# Designing an antibody Fv against a PepSY domain-containing protein

The binder covered a surface made mostly of β-strands on a PepSY domain-containing protein from Rhodobacterales, where acidic and basic side chains lay interspersed with tyrosines.

Target sequence: MRHSLKLLALALTLPAAAAFASDSAPSAETQAKIRDLLTGQGYEVRKIESEDGQYEAYAVKDGKKYEVYLNGKLEVVKVKEDD

Starting Fv: VH: EVQLVESGGGLVQPGGSLRLSCAASGFTISDYYMNWVRQAPGKGLEWVGEIKLGLDPVTTHYAESVKGRFTISRDDSKNSLYLQMNSLKTEDTAVYYCARRGRRGGSGGSDEEKAAPWGQGTTVTVSS VL: DIVMTQTPLSLSVTPGQPASISCKSSQSVEGYFGDLDLNWVLQKPGQSPQRLIYEASNRDSGVPDRFSGSGSGTDFTLKISRVEAEDVGVYYCMQSFRHWTFGQGTKLEIK

The two are predicted to dock like this:
């Protein structure tokens, strides 16, 4: 859990000070939840974006690139390999 | 073989409305980002808008020149994309293409998944 | 919006000679996986557009190897090593990192 706290602190240091609500990164708490979920599924997460209360994660798993879509309840609803 | 076929173009007066259709075959339309692109007579290509993958709610984006007037939608049961055009202007006169975003290169994917097809276009003329 | 600027806008080439088209983006078109979301699209006379090159340098299936794409950052180039009569048309660079934007187009003609 020490690594999770450090990741949370890094997420808190993201320069979201000029954040724009419609297309900015999700909150640090939401990003941490999504990272924990996807890391537990074997993904290395490169970027998380939000739009209209939904989420898209750009992630690598087993050397393959994926776009992972999550709904507002943070459930994975679609995975597309981004060759 | 993946294909896109546009239809619904025609002559319409300024302020009028028109609905374009794009029928997809050879792939499931909701698995791909889809785009509308237009070309005014003698001009270059101009992006009109996009619809993202089959999420609920589905996310769409539009060029500033059409925002608030055009709406992109999809009917998964008919494997078809639509462009509803309202409050049409003479500047909207163009050939309208639907186009699929192709998959990027990578470790997998069939020839069909890698393809980036464009339709043959449908002509919209807005004239008083 | 990411502005794409092509040069030249018109090119007249003797068959068998090389051609080169430049495309400059107003900002990076590098995707989140490090790939370059830069495409080249050809519209032959009377036809719909067709993609030739994706990810800056990858030829689509069926595209002759005389076509090559290169570039990095914001500067991209399409080269045709030996122009043939079938290559006439308008060439567009296009970025797909964000909502698509196109260059102005380069009309290639045979002289």
């Amino acid at each position: 859990m020490r690594h999770s706290l450090k990741l949370l602190a890094l997420a808190l240091t993201l320069p979201a000070a000029a954040a724009f609500a419609s297309d900015s990164a999700p909150s640090a708490e939401t990003q941490a939840k999504i990272r924990d979920l996807l890391t537990g599924q074997g993904y290395e997460v490169r970027k998380i974006e939000s739009e209209d209360g939904q989420y898209e994660a750009y992630a690598v798993k087993d050397g393959k690139k994926y776009e992972v879509y999550l709904n507002g309840k943070l459930e994975v609803v679609k995975v597309k390999e981004d060759d | 073989e993946v294909q896109l076929v546009e239809s619904g173009g025609g002559l319409v007066q300024p302020g009028g409305s028109l609905r374009l259709s794009c029928a997809a075959s050879g792939f499931t339309i909701s698995d791909y980002y889809m785009n509308w692109v237009r070309q005014a007579p003698g001009k270059g290509l101009e992006w009109v808008g996009e619809i993202k993958l089959g999420l609920d709610p589905v996310t769409t984006h539009y060029a500033e020149s059409v925002k608030g007037r055009f709406t992109i939608s999809r009917d998964d049961s008919k494997n078809s994309l639509y462009l509803q055009m309202n409050s049409l202007k003479t500047e909207d006169t163009a050939v309208y293409y639907c186009a699929r975003r192709g998959r990027r290169g990578g470790s997998g994917g069939s020839d069909e998944e890698k393809a980036a097809p464009w339709g043959q276009g449908t002509t919209v003329t807005v004239s008083s | 919006d990411i502005v794409m600027t092509q040069t030249p806008l018109s090119l007249s080439v003797t068959p068998g000679q090389p051609a080169s088209i430049s495309c400059k983006s107003s900002q990076s078109v590098e995707g989140y996986f490090g790939d370059l979301d830069l495409n080249w699209v050809l519209q032959k006379p009377g036809q719909s557009p067709q993609r030739l090159i994706y990810e800056a340098s990858n030829r689509d299936s069926g595209v002759p190897d005389r076509f090559s794409g290169s570039g990095s950052g914001t500067d991209f180039t399409l080269k045709i090593s030996r122009v043939e009569a079938e290559d006439v048309g308008v060439y567009y660079c296009m970025q797909s990192f964000r909502h698509w934007t196109f260059g102005q187009g380069t009309k290639l003609e045979i002289k």

All structures and outcomes here were computed predictions, and none was tested experimentally. Residues were numbered sequentially along each chain, not by an antibody scheme. Each step modified the best design so far, called the baseline, and was compared with it.

Step 1. The predicted affinity of the heavy-chain L53M and G109S variant decreased. L53, in CDR-H2, had packed against target Y69, K78 and K80, whereas G109, in CDR-H3, had only grazed target D83. The variant could not be placed reliably. Methionine may have fitted less well than branched leucine, but the substitutions were not tested separately. Neither was kept.

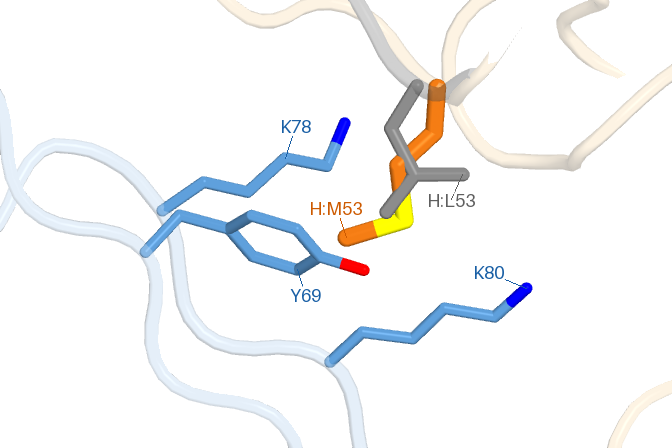
Heavy-chain L53M overlaid on the earlier pose near target Y69, K78 and K80, with the old side chain gray, the new one orange and target residues blue. Each close-up shows one of several predicted models, with close polar atoms joined by dashes; the description keeps to bonds found in a majority of the models.

Step 2. Relative to the baseline, heavy-chain Y33R with light-chain R98K was predicted to favor complex formation. In CDR-H1, Y33 had hydrogen-bonded to target Y69; R33 instead formed salt bridges with target E56 and E67 and a hydrogen bond with Y58. In CDR-L3, K98 preserved the salt bridge to target E49. Placing a cation between two carboxylates was a plausible benefit, although either substitution could have contributed. Both entered the baseline.

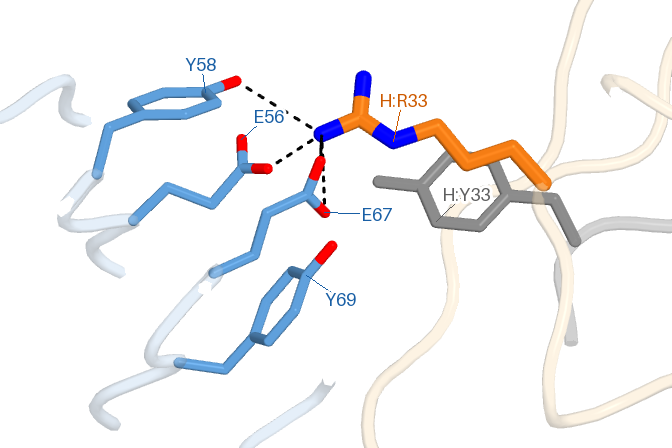
Heavy-chain Y33R with target E56, Y58, E67 and Y69.

Step 3. The takeaway for heavy-chain D31Q with light-chain Q27Y was that modelled binding deteriorated. Neutral Q31 gave up a CDR-H1 salt bridge to target K78 and only brushed K80. In CDR-L1, Q27 had lacked a stable partner, while Y27 lay against target A17 and F20. Heavy-chain L53 also gained contact with target K78. The new packing may not have repaid the lost charge pair, and the baseline stood.

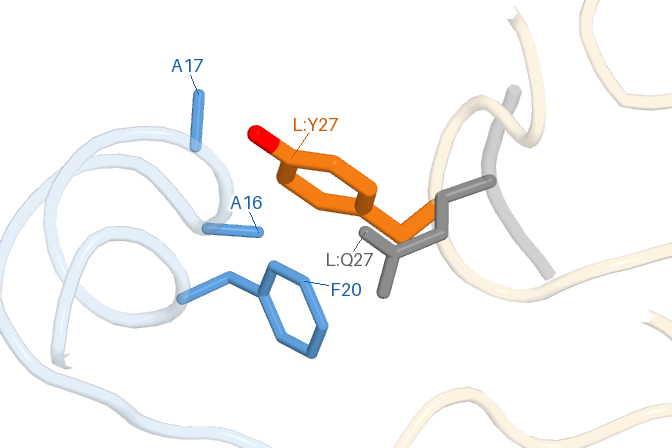
Light-chain Q27Y with target A16, A17 and F20.

Step 4. When heavy-chain G54N was evaluated, the variant was predicted to bind about as strongly as the baseline. This CDR-H2 glycine had only skimmed target K78, and asparagine found no lasting partner, so little was lost or gained. Glycine was retained.

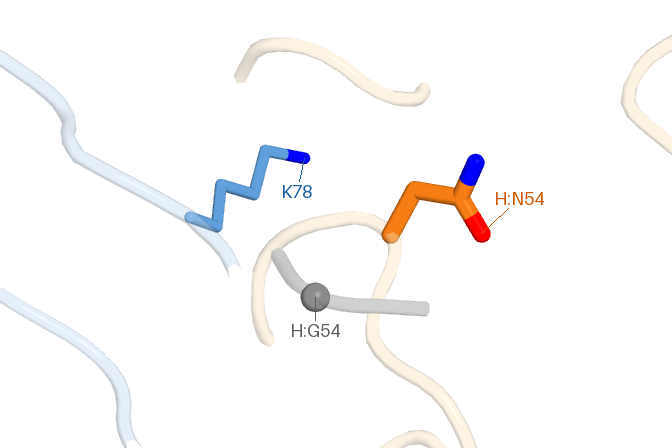
Heavy-chain G54N near target K78, with the old binder overlaid on the new pose.

Step 5. The heavy-chain R101E variant's computed affinity increased. This CDR-H3 arginine had paired with target E67 in the starting design but no longer held a steady contact, and glutamate made none either. Elsewhere, light-chain D35 gained a salt bridge to target K65, and heavy-chain L53 and R103 gained packing against target K78 and D82, respectively, while light-chain F33 lost contact with D82. The benefit appeared indirect, perhaps from reduced repulsion within an arginine-rich loop. R101E was carried forward.

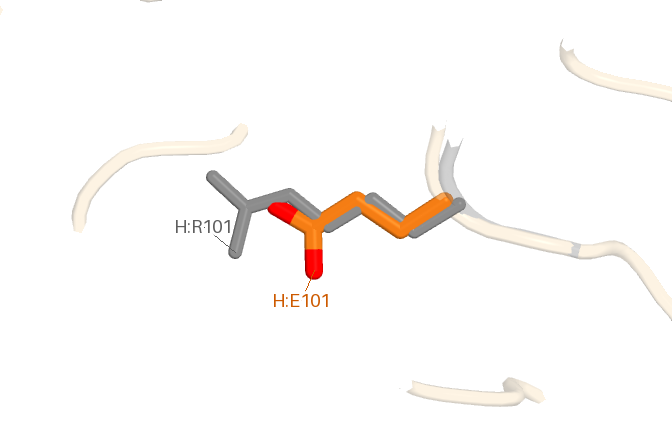
Heavy-chain R101E, with no target residue close enough to draw.

Step 6. Heavy-chain Y32R with light-chain F33L was predicted to strongly disfavor complex formation. Light-chain F33, in CDR-L1, had nestled against target R46, Y58, A59, V60 and K65, whereas heavy-chain Y32, in CDR-H1, had scarcely reached target K80. No dependable pose emerged. Leucine may have been a poor replacement for the flat ring, though the added arginine could also have interfered. Both were discarded.

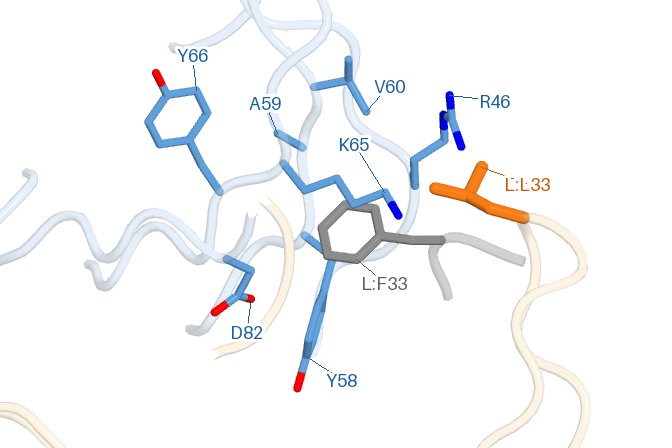
Light-chain F33L overlaid on the earlier pose near target R46, Y58, A59, V60 and K65.

Step 7. For heavy-chain S30D with light-chain D35E, predicted binding improved. In CDR-H1, D30 turned serine's marginal contact with target K78 into a salt bridge. In CDR-L1, E35 lost aspartate's bridge to target K65, which gained a hydrogen bond from the heavy-chain G105 backbone. A second carboxylate beside K78 made chemical sense, but its contribution was not isolated. Both substitutions joined the baseline.

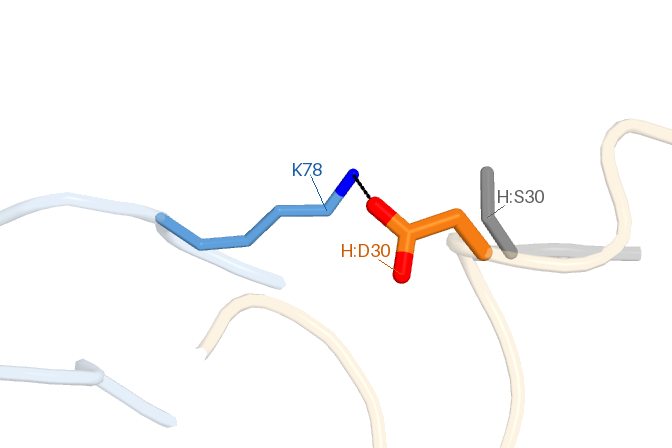
Heavy-chain S30D with target K78.

Step 8. On evaluation, the heavy-chain R104G variant was expected to bind more weakly than the baseline. Glycine kept a backbone hydrogen bond from CDR-H3 to target D82 but could not reproduce arginine's bond to target Y58. Heavy-chain G105 also lost its bond to target K65, although heavy-chain R103 gained packing against target K80. Arginine probably both supplied a contact and steadied the loop, and it was retained.

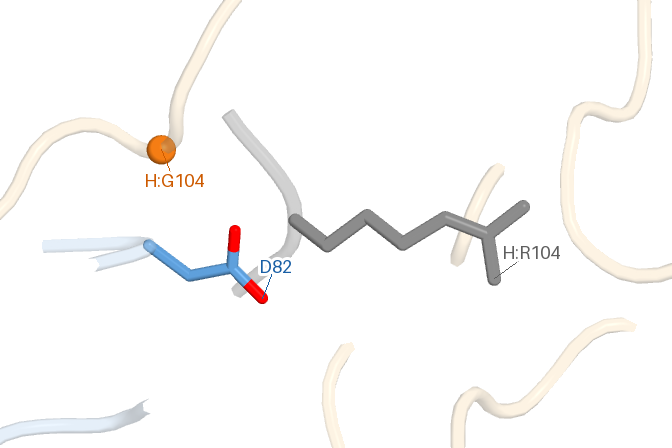
Heavy-chain R104G near target D82, with the old binder overlaid on the new pose.

Step 9. The modelled affinity of the heavy-chain G54F and L55I variant decreased. In CDR-H2, G54 had lightly touched target V77 and K78, whereas F54 packed against Q54, Y69, L70 and V77. Heavy-chain P57 also gained packing against target Q54. However, I55 lost leucine's contacts with target Q54 and Y69, and heavy-chain D30 lost its bridge to target K78. The ring may have displaced useful interactions in making its own. Neither substitution was kept.

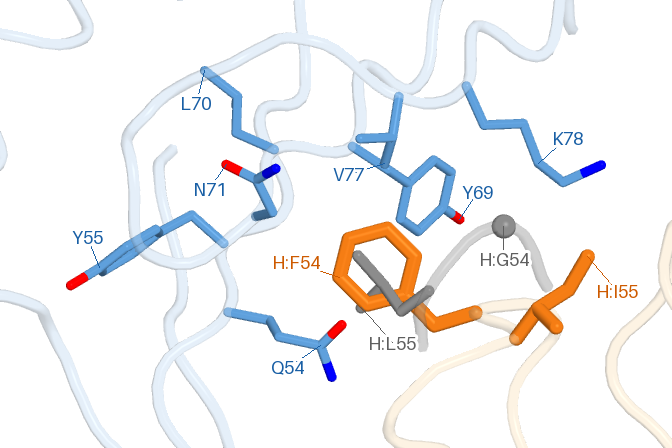
Heavy-chain G54F and L55I with target Q54, Y69, L70, V77 and K78.

Step 10. Relative to the baseline, heavy-chain R33F with R104N seemed in the model to greatly disfavor complex formation. R33 had bridged target E56 and E67 and hydrogen-bonded to Y58 and Y69, while R104 had bonded to target Y58 and, through its backbone, D82. The variant's placement was uncertain, but phenylalanine could supply none of R33's polar interactions, and asparagine had less reach than arginine. Both arginines stayed.

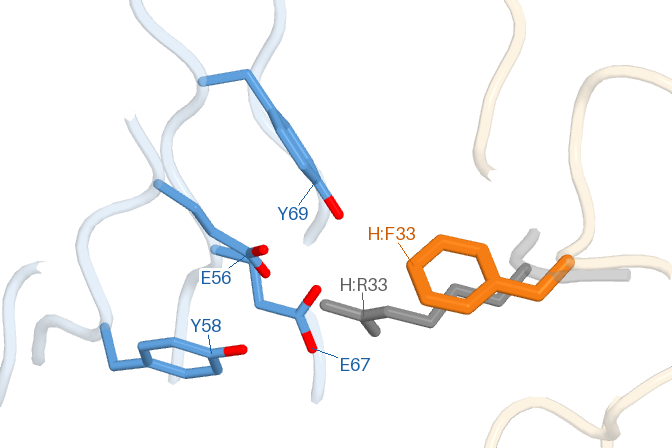
Heavy-chain R33F with target E56, Y58, E67 and Y69.

Step 11. The takeaway for light-chain F33W was that predicted binding deteriorated sharply. Phenylalanine had fitted against target R46, Y58, A59, V60 and K65, whereas tryptophan yielded no trustworthy pose. This lone substitution suggested that aromatic character was not enough and that the larger indole had the wrong shape for the site. F33 remained.

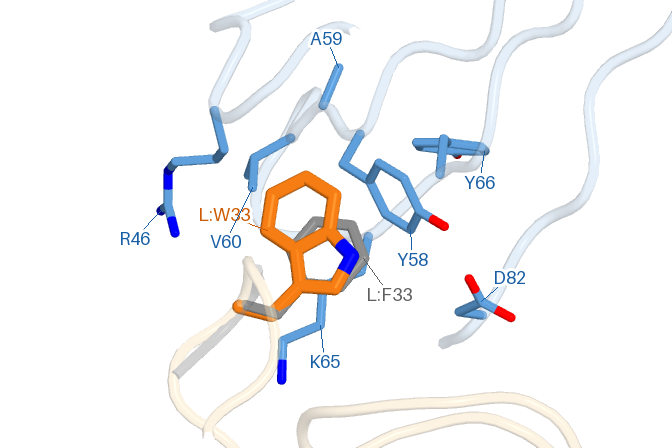
Light-chain F33W overlaid on the earlier pose near target R46, Y58, A59, V60 and K65.

Step 12. Evaluated together, heavy-chain R104T and G105Y gave a variant predicted to bind far more weakly than the baseline. The original CDR-H3 pair had hydrogen-bonded to target Y58, D82 and K65; the new contacts could not be assigned reliably. Threonine may have been too short to reach Y58, or tyrosine may have disturbed a backbone shape that glycine allowed. The pair was dropped.

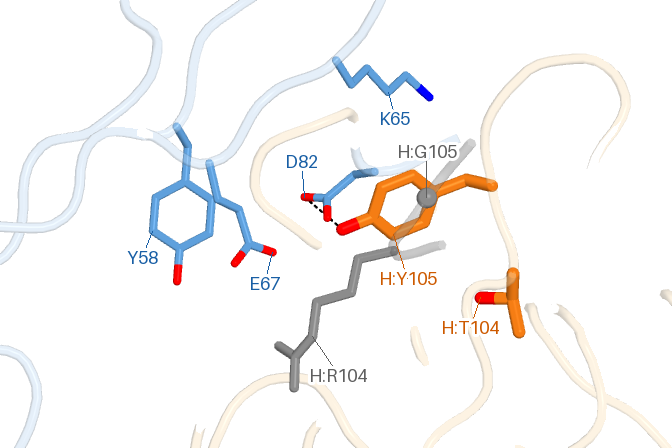
Heavy-chain R104T and G105Y with target Y58, K65, E67 and D82.

Step 13. With heavy-chain R103Y and light-chain F33W, computed affinity fell steeply. R103, in CDR-H3, had rested against target D82, and F33 had occupied the patch around target Y58 and V60. Again, no reliable complex emerged. Because F33W alone had produced a large loss, little could be inferred about R103Y. The baseline was unchanged.

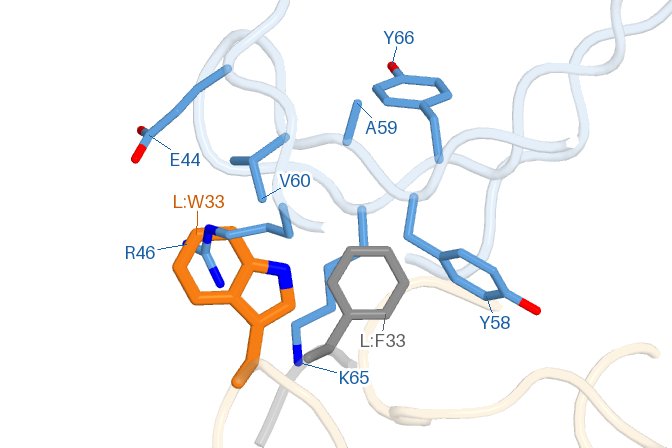
Light-chain F33W overlaid on the earlier pose near target E44, R46, Y58, V60 and K65.

Step 14. Heavy-chain Y32L with S107G was predicted to leave complex formation essentially unaffected. Position 32 grazed target K80 before and after, while position 107, in CDR-H3, went from brushing target D82 and D83 to brushing only D83. Heavy-chain D30 and D31 both lost their salt bridges to target K78, and D31 lost its backbone bond to target K80. D30 gained a backbone bond to K78, but the contacts did not fully explain the tolerance. Neither substitution was adopted.

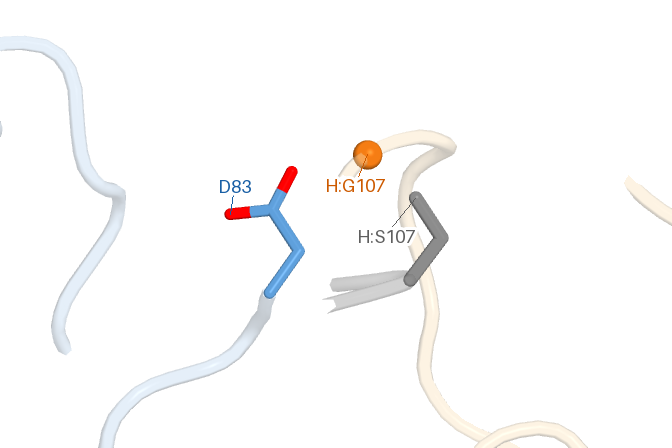
Heavy-chain S107G with target D83.

Step 15. For heavy-chain D30F, modelled binding deteriorated. Packing replaced the salt bridge to target K78, and heavy-chain R104 lost its hydrogen bond to target Y58. Since step 14 had tolerated loss of that bridge, the ring's bulk or the change at R104 may also have mattered. D30 was retained.

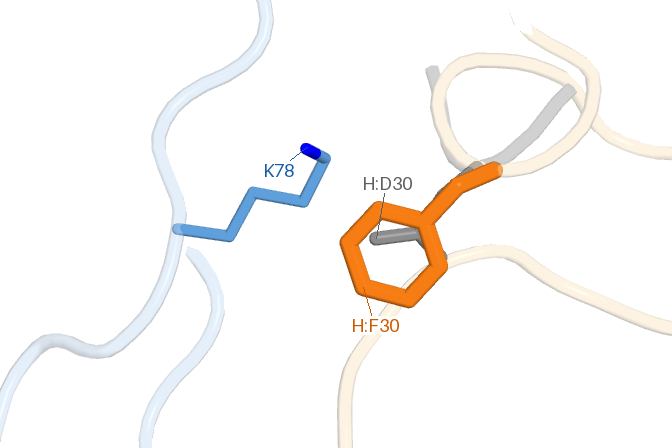
Heavy-chain D30F with target K78.

Step 16. When heavy-chain L55I and D56L were evaluated, the variant was predicted to bind more weakly than the baseline. In CDR-H2, I55 kept contact with target Y69 but exchanged Q54 for K78. Position 56 stayed at the fringe of target Q54, against which heavy-chain P57 gained packing. These shifts offered no clear cause, although both variants containing β-branched I55 had fared worse. The pair was not kept.

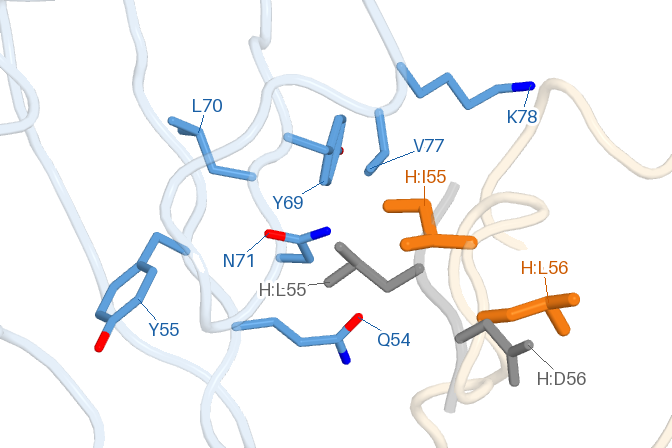
Heavy-chain L55I and D56L with target Q54, Y69 and K78.

The best design was the baseline established in step 7, carrying heavy-chain S30D, Y33R and R101E and light-chain D35E and R98K. It was predicted to bind far better than the starting Fv, with moderate confidence in the modelled interface.

Final Fv: VH: EVQLVESGGGLVQPGGSLRLSCAASGFTIDDYRMNWVRQAPGKGLEWVGEIKLGLDPVTTHYAESVKGRFTISRDDSKNSLYLQMNSLKTEDTAVYYCAREGRRGGSGGSDEEKAAPWGQGTTVTVSS VL: DIVMTQTPLSLSVTPGQPASISCKSSQSVEGYFGELDLNWVLQKPGQSPQRLIYEASNRDSGVPDRFSGSGSGTDFTLKISRVEAEDVGVYYCMQSFKHWTFGQGTKLEIK

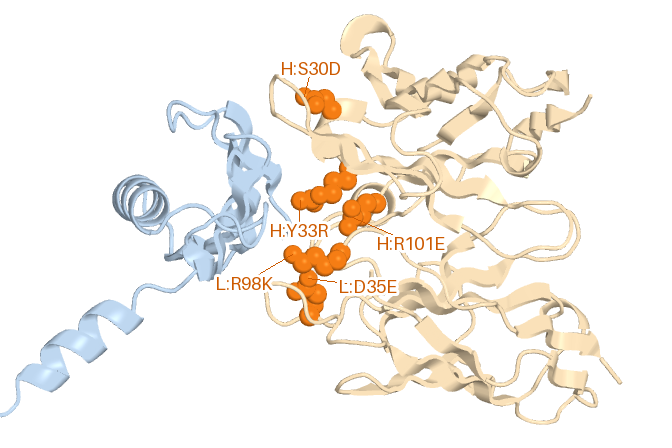
The final complex, with the target pale blue, the binder pale orange and side chains that differ from the start as orange spheres.

Overall, the predictions favored a binder with two apparent anchors: an arginine at heavy-chain 33, engaging target E56, E67, Y58 and Y69, and a phenylalanine at light-chain 33, fitted against target R46, Y58, A59, V60 and K65. Around them, the preferred heavy chain placed aspartates at 30 and 31 beside target K78, leucines at 53 and 55 against target Y69, and R104 and G105 within hydrogen-bonding reach of target Y58, D82 and K65. Glutamate was favored over arginine at heavy-chain 101 despite making no steady contact. Heavy-chain K52 and H61 met target E56 and E51, and light-chain Y32 and K98 met target E49, though none was probed alone.

The predictions argued most directly against tryptophan at light-chain 33, glycine at heavy-chain 104 and phenylalanine at heavy-chain 30. Paired substitutions also cautioned against removing the charge at heavy-chain 33, shrinking light-chain F33, replacing the CDR-H2 leucines or putting aromatic rings at heavy-chain 54 and 105. On this surface, they favored matched charge and shape over added bulk.